# Nanobody variants against a protein adenylyltransferase

The target is a protein adenylyltransferase.

Target sequence: MRRKEEILSILSKQMPYLKERFSVNYIGLFGSYSRGDQKESSDIDILVEFNRPTFDNYMELIFYLEELFGKKIELVTKKSLNPEIAEYVLEDVIWCEA

Starting nanobody, numbered sequentially: EVQVVESGGGLVQPGGSLRLSCAASGFSFSSNPVSIAWYRQAPGNQHERVAIIDPGNTTEYRDSVKGRFTISRDNAKNTGYLQMNSLKSEDTAVYYCATLVFYSDRSFPANGYWGQGTQVTVSS

Structure prediction before any mutation:
């Protein structure tokens, strides 16, 4: 089971590819992995902003990250956040450095 | 909670047909702009999109399935379909239905969902 530091390191190394291939602007880790209370069954929660949000950019990024980490990815866009939980997600999120 | 369930896969001989279904729950296709796509993955390969239908019912197909596969949807039933005709051994894969929901006040996708997939095997 990976810890947040390993996940963020892997994402950081991938950032040039994510930006070019999927049009990623910002990407970050939130949820149980960012808090350090994840379980083996936990999905990896990823917050993303795309420069060009398309169906393919969204779905293919999920496929790519699931292959990369070998775990289910919950990929959420900032604009899709439920206002009632947005405060908690934004407190938890750790943005990957470009 | 949104769920997506694929069904209709199975074992079929070359030249045969299958109809896949993609049942969504937790939101309404009638009330939200939804794109539906079918992806497939064979062992050792990356996922590839075989068909997509946008909220305006414009369709696109991968070249290798054009003329053989037809994507459609029934918004009243919250269901997408993939009709697969003239099946070939290279069509063997797990087929996934992906839905991308756009809420009316947003320019970006709200969220995307896909199911566990349904196995299609084309073998003599």
């Amino acid at each position: 089971m990976r810890r947040k530091e390993e996940i963020l390191s892997i994402l950081s190394k991938q950032m040039p590819y994510l930006k070019e291939r999927f049009s990623v602007n910002y990407i970050g880790l939130f949820g149980s992995y960012s808090r350090g209370d994840q379980k083996e069954s936990s999905d990896i929660d990823i917050l993303v902003e795309f420069n060009r949000p398309t169906f393919d950019n969204y779905m293919e990024l999920i496929f790519y990250l699931e292959e990369l980490f070998g775990k289910k990815i919950e990929l959420v866009t900032k604009k899709s956040l439920n206002p009632e939980i947005a405060e908690y997600v934004l407190e938890d999120v750790i943005w990957c450095e470009a | 909670e949104v769920q997506v369930v694929e069904s209709g896969g199975g074992l079929v001989q070359p030249g045969g047909s299958l109809r896949l279904s993609c049942a969504a729950s937790g939101f309404s296709f009638s009330s939200n702009p939804v794109s539906i796509a079918w992806y497939r993955q064979a062992p050792g390969n990356q996922h590839e999109r075989v068909a997509i239908i946008d909220p305006g019912n414009t369709t696109e197909y991968r070249d290798s399935v054009k003329g053989r596969f037809t994507i459609s949807r029934d918004n009243a039933k919250n269901t997408g379909y993939l009709q697969m005709n003239s099946l070939k051994s290279e069509d063997t894969a797990v087929y996934y239905c992906a839905t991308l929901v756009f809420y009316s006040d947003r320019s970006f996708p709200a969220n995307g969902y896909w199911g566990q997939g349904t196995q299609v095997t084309v073998s003599s």

All structures and binding effects here are predictions from modelled interfaces, not measurements.

## CDR1 beside the target's F55

The first candidate carries S35L, replacing a CDR1 serine that rests against the target's helical residue F55. Engineered into the starting design, the swap roughly preserves predicted binding. The complex cannot be placed reliably, so whether leucine reaches the ring is uncertain. The starting sequence remains the working design.

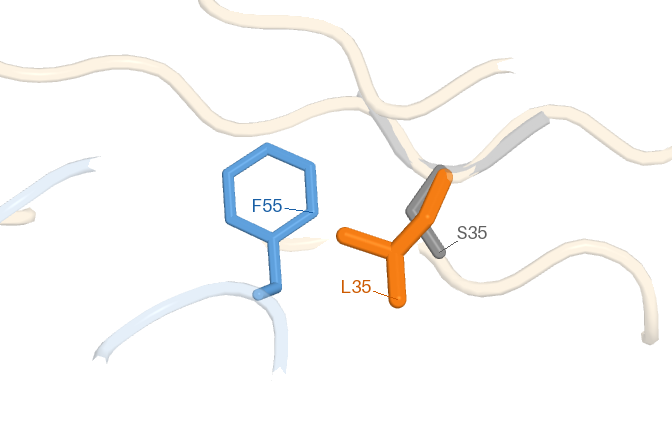
S35L overlaid on the earlier pose beside target F55, with the old side chain gray, the new one orange and the target blue. In every panel, a dashed line is a polar contact in that particular model; a bond that most other predictions lack is treated as absent in the text.

S35D puts aspartate in place of the same serine next to target F55. Once it is in the sequence, predicted affinity is far higher, and this becomes the working design. D35 still touches F55 and gains no salt bridge, but the framework shifts: binder Y39 and H47 meet target E60, and binder Y96 meets target F63. Meanwhile, binder Y39 leaves target M59 and F63, and binder A98 leaves M59. The benefit may therefore come from reseating the nanobody.

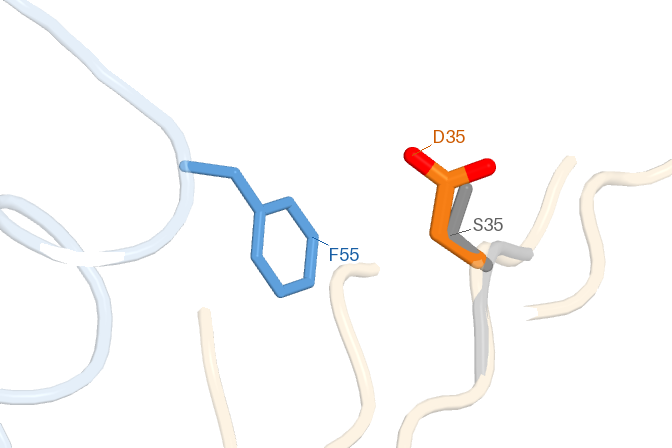
S35D beside target F55, with the old binder overlaid on the new pose.

## CDR3 between the target's helix and strand

L100I+P109L changes a leucine lying against target F55, Y58 and M59, and a proline grazing target S80. As long as both swaps are included, the binder is expected to fall far short of the working design. No reliable pose emerges. Branching near the backbone at 100 or losing proline's rigidity could disturb the loop, but the pair cannot separate these causes.

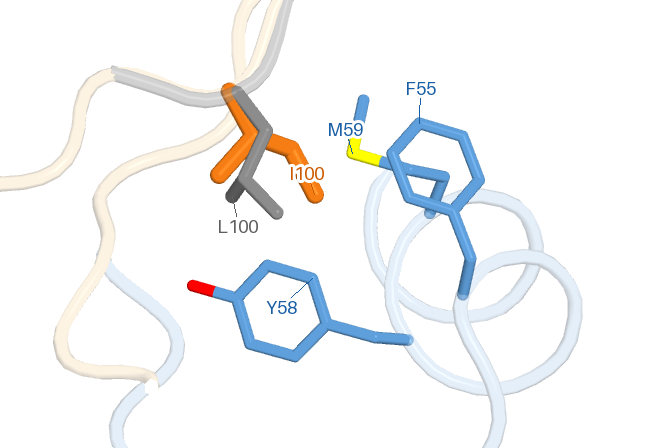
L100I overlaid on the earlier pose near target F55, Y58 and M59.

F108R+N111R replaces two residues that both contact the target's strand residue E74. Predicted binding goes up, and the pair joins the working design. R108 has no lasting partner, whereas R111 keeps the E74 contact, forms a salt bridge with target D43 and hydrogen-bonds to the backbone of target I73. Binder L100 loses target M59. The new polar bonds are a plausible explanation, although neither swap is tested alone.

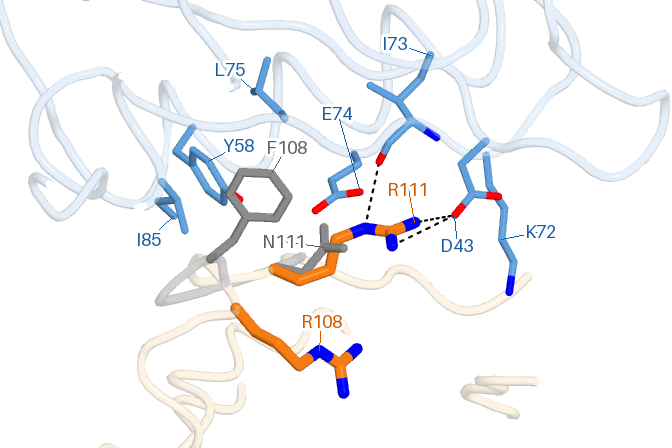
F108R+N111R with target D43, Y58, I85 and the stretch from K72 to L75.

G112R adds a long side chain to a glycine whose backbone hydrogen-bonds to target Y58. The computed verdict on binding is much worse, so glycine stays. The candidate has no dependable pose, and arginine may simply not fit where the loop runs so close to the target.

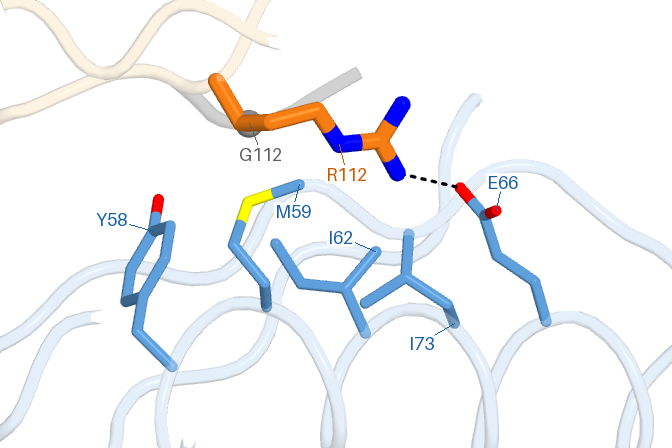
G112R among target Y58, M59, I62, E66 and I73.

L100W enlarges the leucine that now touches target F55 and Y58. On the modelled evidence, this is a large loss for binding, and it is set aside. The arrangement of the complex is unresolved. Although tryptophan can stack with aromatic rings, it probably needs more room than this site offers.

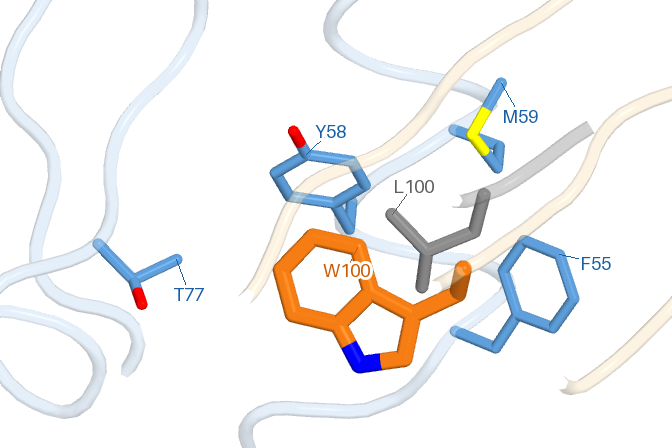
L100W near target F55, Y58, M59 and T77.

A110I replaces an alanine that only brushes target Y58 and L75. Built into the working design, it greatly loosens predicted binding and is dropped. Isoleucine itself merely skims target Y58 and S80. Binder A98 gains target F55 and M59, but binder H47, R49 and Y96 lose their packing against target E60, F55 and F63, respectively. The extra bulk seems to tilt the framework away.

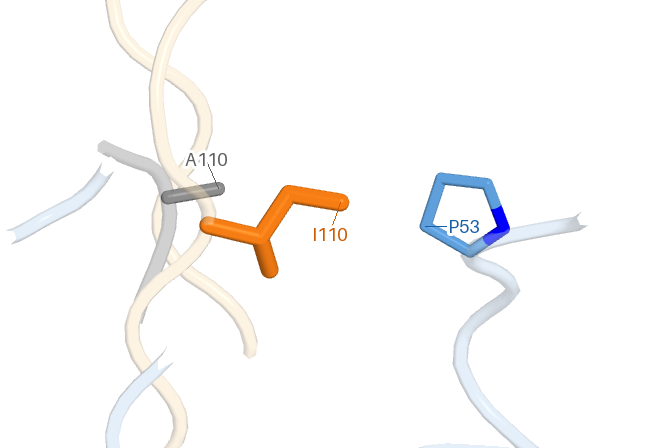
A110I with target P53, the old binder overlaid on the new pose.

P109G+G112R alters the proline now resting on target V76 and the glycine bonded to target Y58. With both in the sequence, expected affinity is far lower, and neither is kept. No trustworthy pose is available. Since G112R alone does comparable damage, the result says little about glycine at 109.

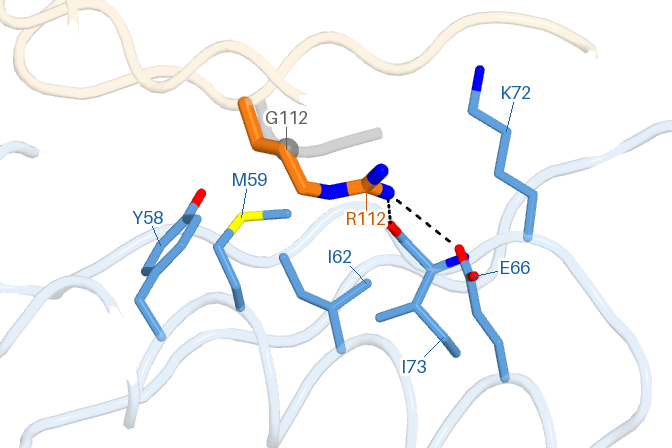
G112R, one swap of the pair, among target Y58, M59, I62, E66, K72 and I73.

G112A adds just a methyl group to that glycine beside target Y58. As long as it is present, the binder is predicted to trail the working design by a wide margin. Alanine touches target Y58 and M59, but the backbone hydrogen bond disappears. Binder Y39 and W114 gain helix contacts, while binder V2 loses its bond to target K72 and binder H47 and R49 lose packing. Even a methyl appears to prevent the close approach that glycine allows.

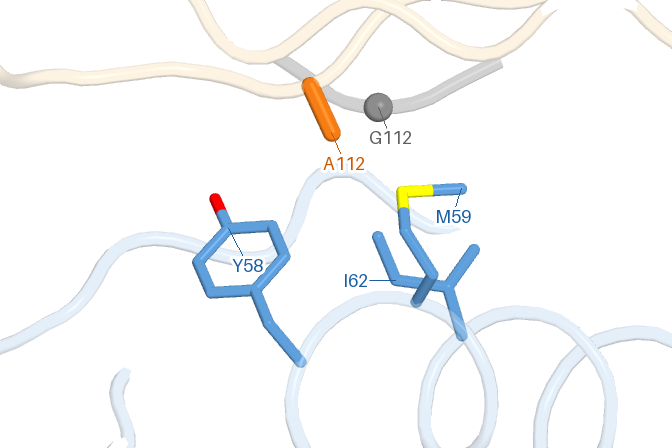
G112A beside target Y58, M59 and I62.

R111Q exchanges the arginine that pairs with target D43, bonds to the target's I73 backbone and touches its E74. What happens to modelled binding is that it rises, and Q111 enters the working design. The salt bridge goes, but glutamine keeps the other two contacts and adds a hydrogen bond to the backbone of target L75. Its amide both donates and accepts hydrogen bonds, which suits an exposed strand edge. The original asparagine shares that chemistry but may be too short.

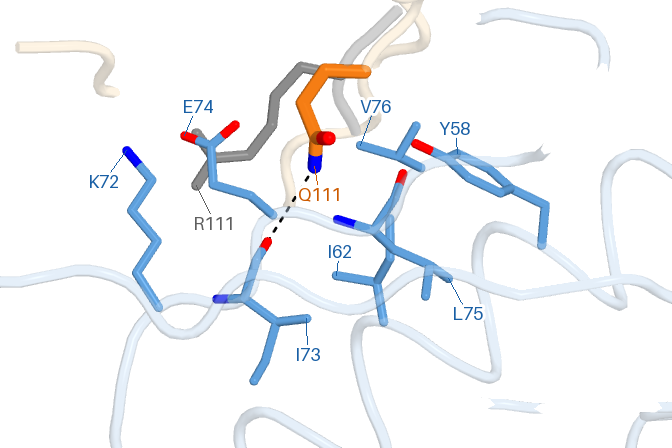
R111Q with target Y58, I62 and the stretch from K72 to V76.

## The stems and middle of CDR3

L100N substitutes a polar residue of similar shape for the leucine against target F55 and Y58. The predicted verdict on binding is steady, and the working design keeps leucine. Asparagine retains only the Y58 contact, suggesting that fit matters more here than hydrophobic contact with F55.

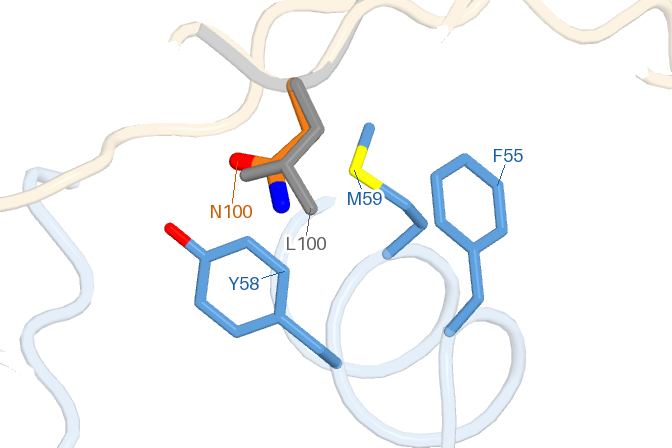
L100N near target F55, Y58 and M59.

A98Y places an aromatic ring where alanine lightly touches target M59. By prediction, the swap is a heavy loss for binding, and alanine stays. No convincing pose results, so crowding against the target's helix is only a likely explanation.

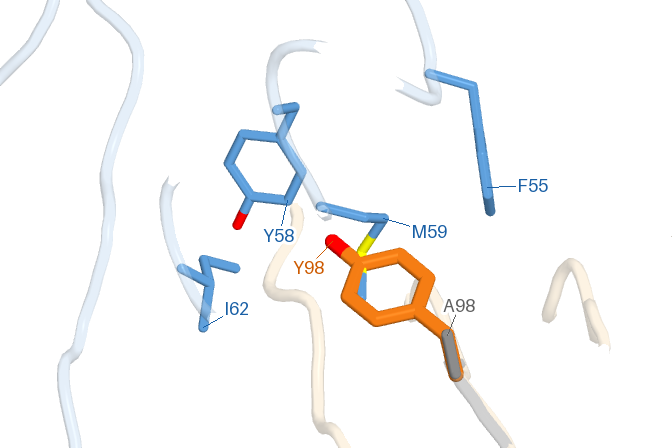
A98Y overlaid on the earlier pose near target F55, Y58, M59 and I62.

L100T+R106N changes the leucine on target F55 and Y58 together with an arginine that just reaches target N82. Introduced into the working design, the pair weakens predicted binding and is not kept. T100 makes only glancing contact with target F55, Y58 and M59, as does N106 with target N82 and I85. Threonine, like isoleucine, branches close to the backbone and may fit less well than leucine or asparagine. Both were tried only alongside a second swap, however, so the blame is uncertain.

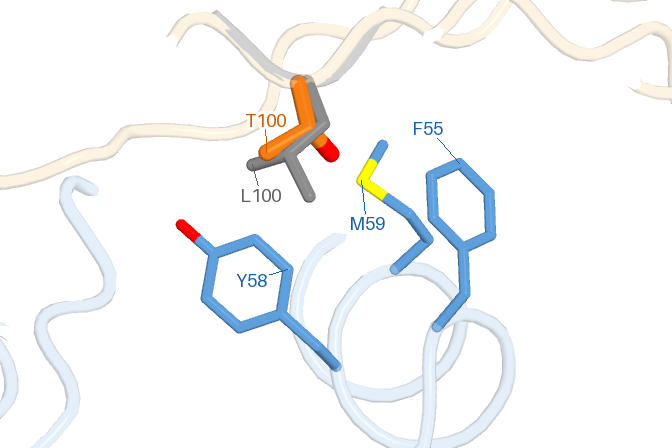
L100T beside target F55, Y58 and M59.

A110P+G112R replaces the alanine skimming target Y58, L75 and S80, and the glycine bonded to Y58. Once these swaps are in, computed affinity is far lower, and both are discarded. The binding geometry is uncertain. Arginine at 112 could account for the loss by itself, leaving proline's effect unknown.

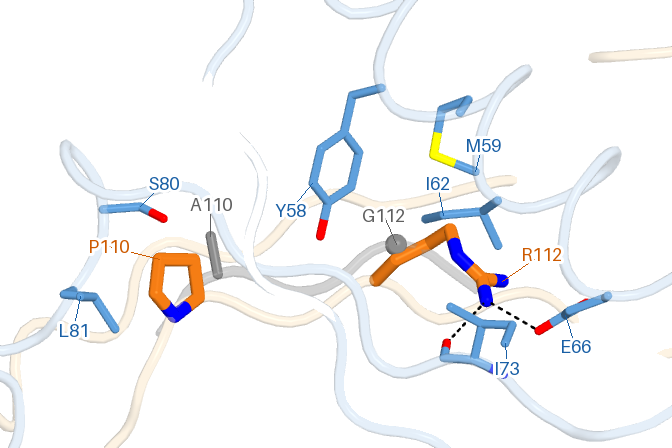
A110P+G112R among target Y58, M59, I62, E66, I73, S80 and L81.

Y113I removes a tyrosine that lies against the target's loop residue K72. With it included, the binder is expected to bind far more weakly than the working design. Isoleucine leaves K72 and only grazes target M59. Binder H47 also loses its hydrogen bond and packing with target E60, and binder R49 leaves target F55. A flat ring along the lysine's hydrocarbon chain may help hold the whole nanobody in position.

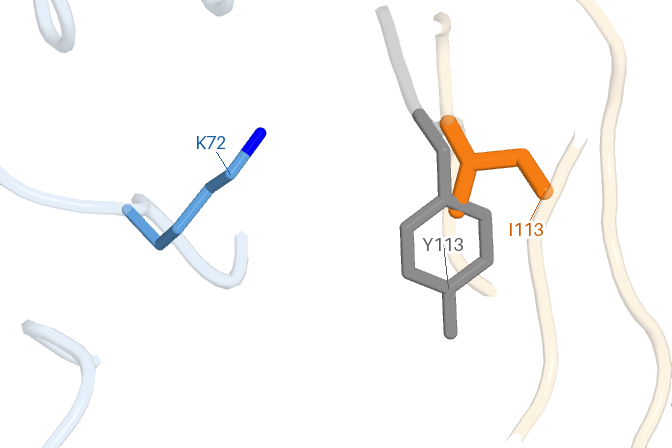
Y113I beside target K72.

A110L puts leucine in place of the alanine at the fringe of target Y58, L75 and S80. Predicted binding drops steeply, and alanine is retained. No pose can be assigned with confidence. Because leucine and isoleucine branch differently yet both fare poorly, size is the likelier problem.

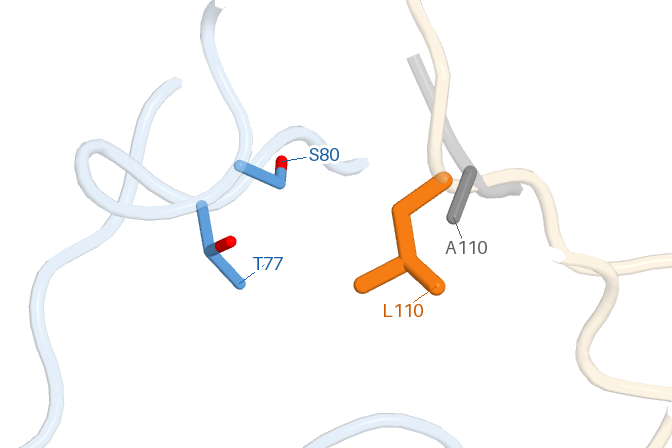
A110L near target T77 and S80.

## The whole interface

The best candidate carries S35D+F108R+N111Q relative to the start. It is predicted to bind far better than the starting nanobody, with a confidently modelled interface.

Final sequence: EVQVVESGGGLVQPGGSLRLSCAASGFSFSSNPVDIAWYRQAPGNQHERVAIIDPGNTTEYRDSVKGRFTISRDNAKNTGYLQMNSLKSEDTAVYYCATLVFYSDRSRPAQGYWGQGTQVTVSS

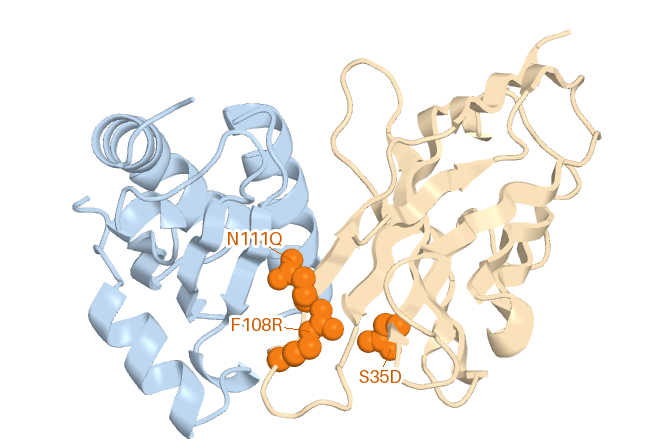
The final complex, with the target pale blue, the binder pale orange and the side chains changed by S35D+F108R+N111Q as orange spheres.

The predictions favor a binder that covers the target's helix from F55 to F63 while hydrogen-bonding to the neighboring strand. Binder D35, A37, Y39, R49, I52 and L100 surround target F55, with aspartate preferred over serine or leucine at 35. The helix's acids take polar partners: binder Y39 and R49 for target D56, and binder H47 for target E60. Aromatic binder residues Y96 and W114 cover target F63, and W114 also reaches target M59 and I62.

In the binder's CDR3, the predictions favor glutamine at 111 for the strand backbone, glycine at 112 for the bond to target Y58, and tyrosine at 113 against target K72. Position 100 accepts leucine or asparagine, while R108 has no demonstrated role of its own. The changes to avoid are added bulk at 98 or 110, tryptophan at 100, loss of the ring at 113, and even a small side chain at 112.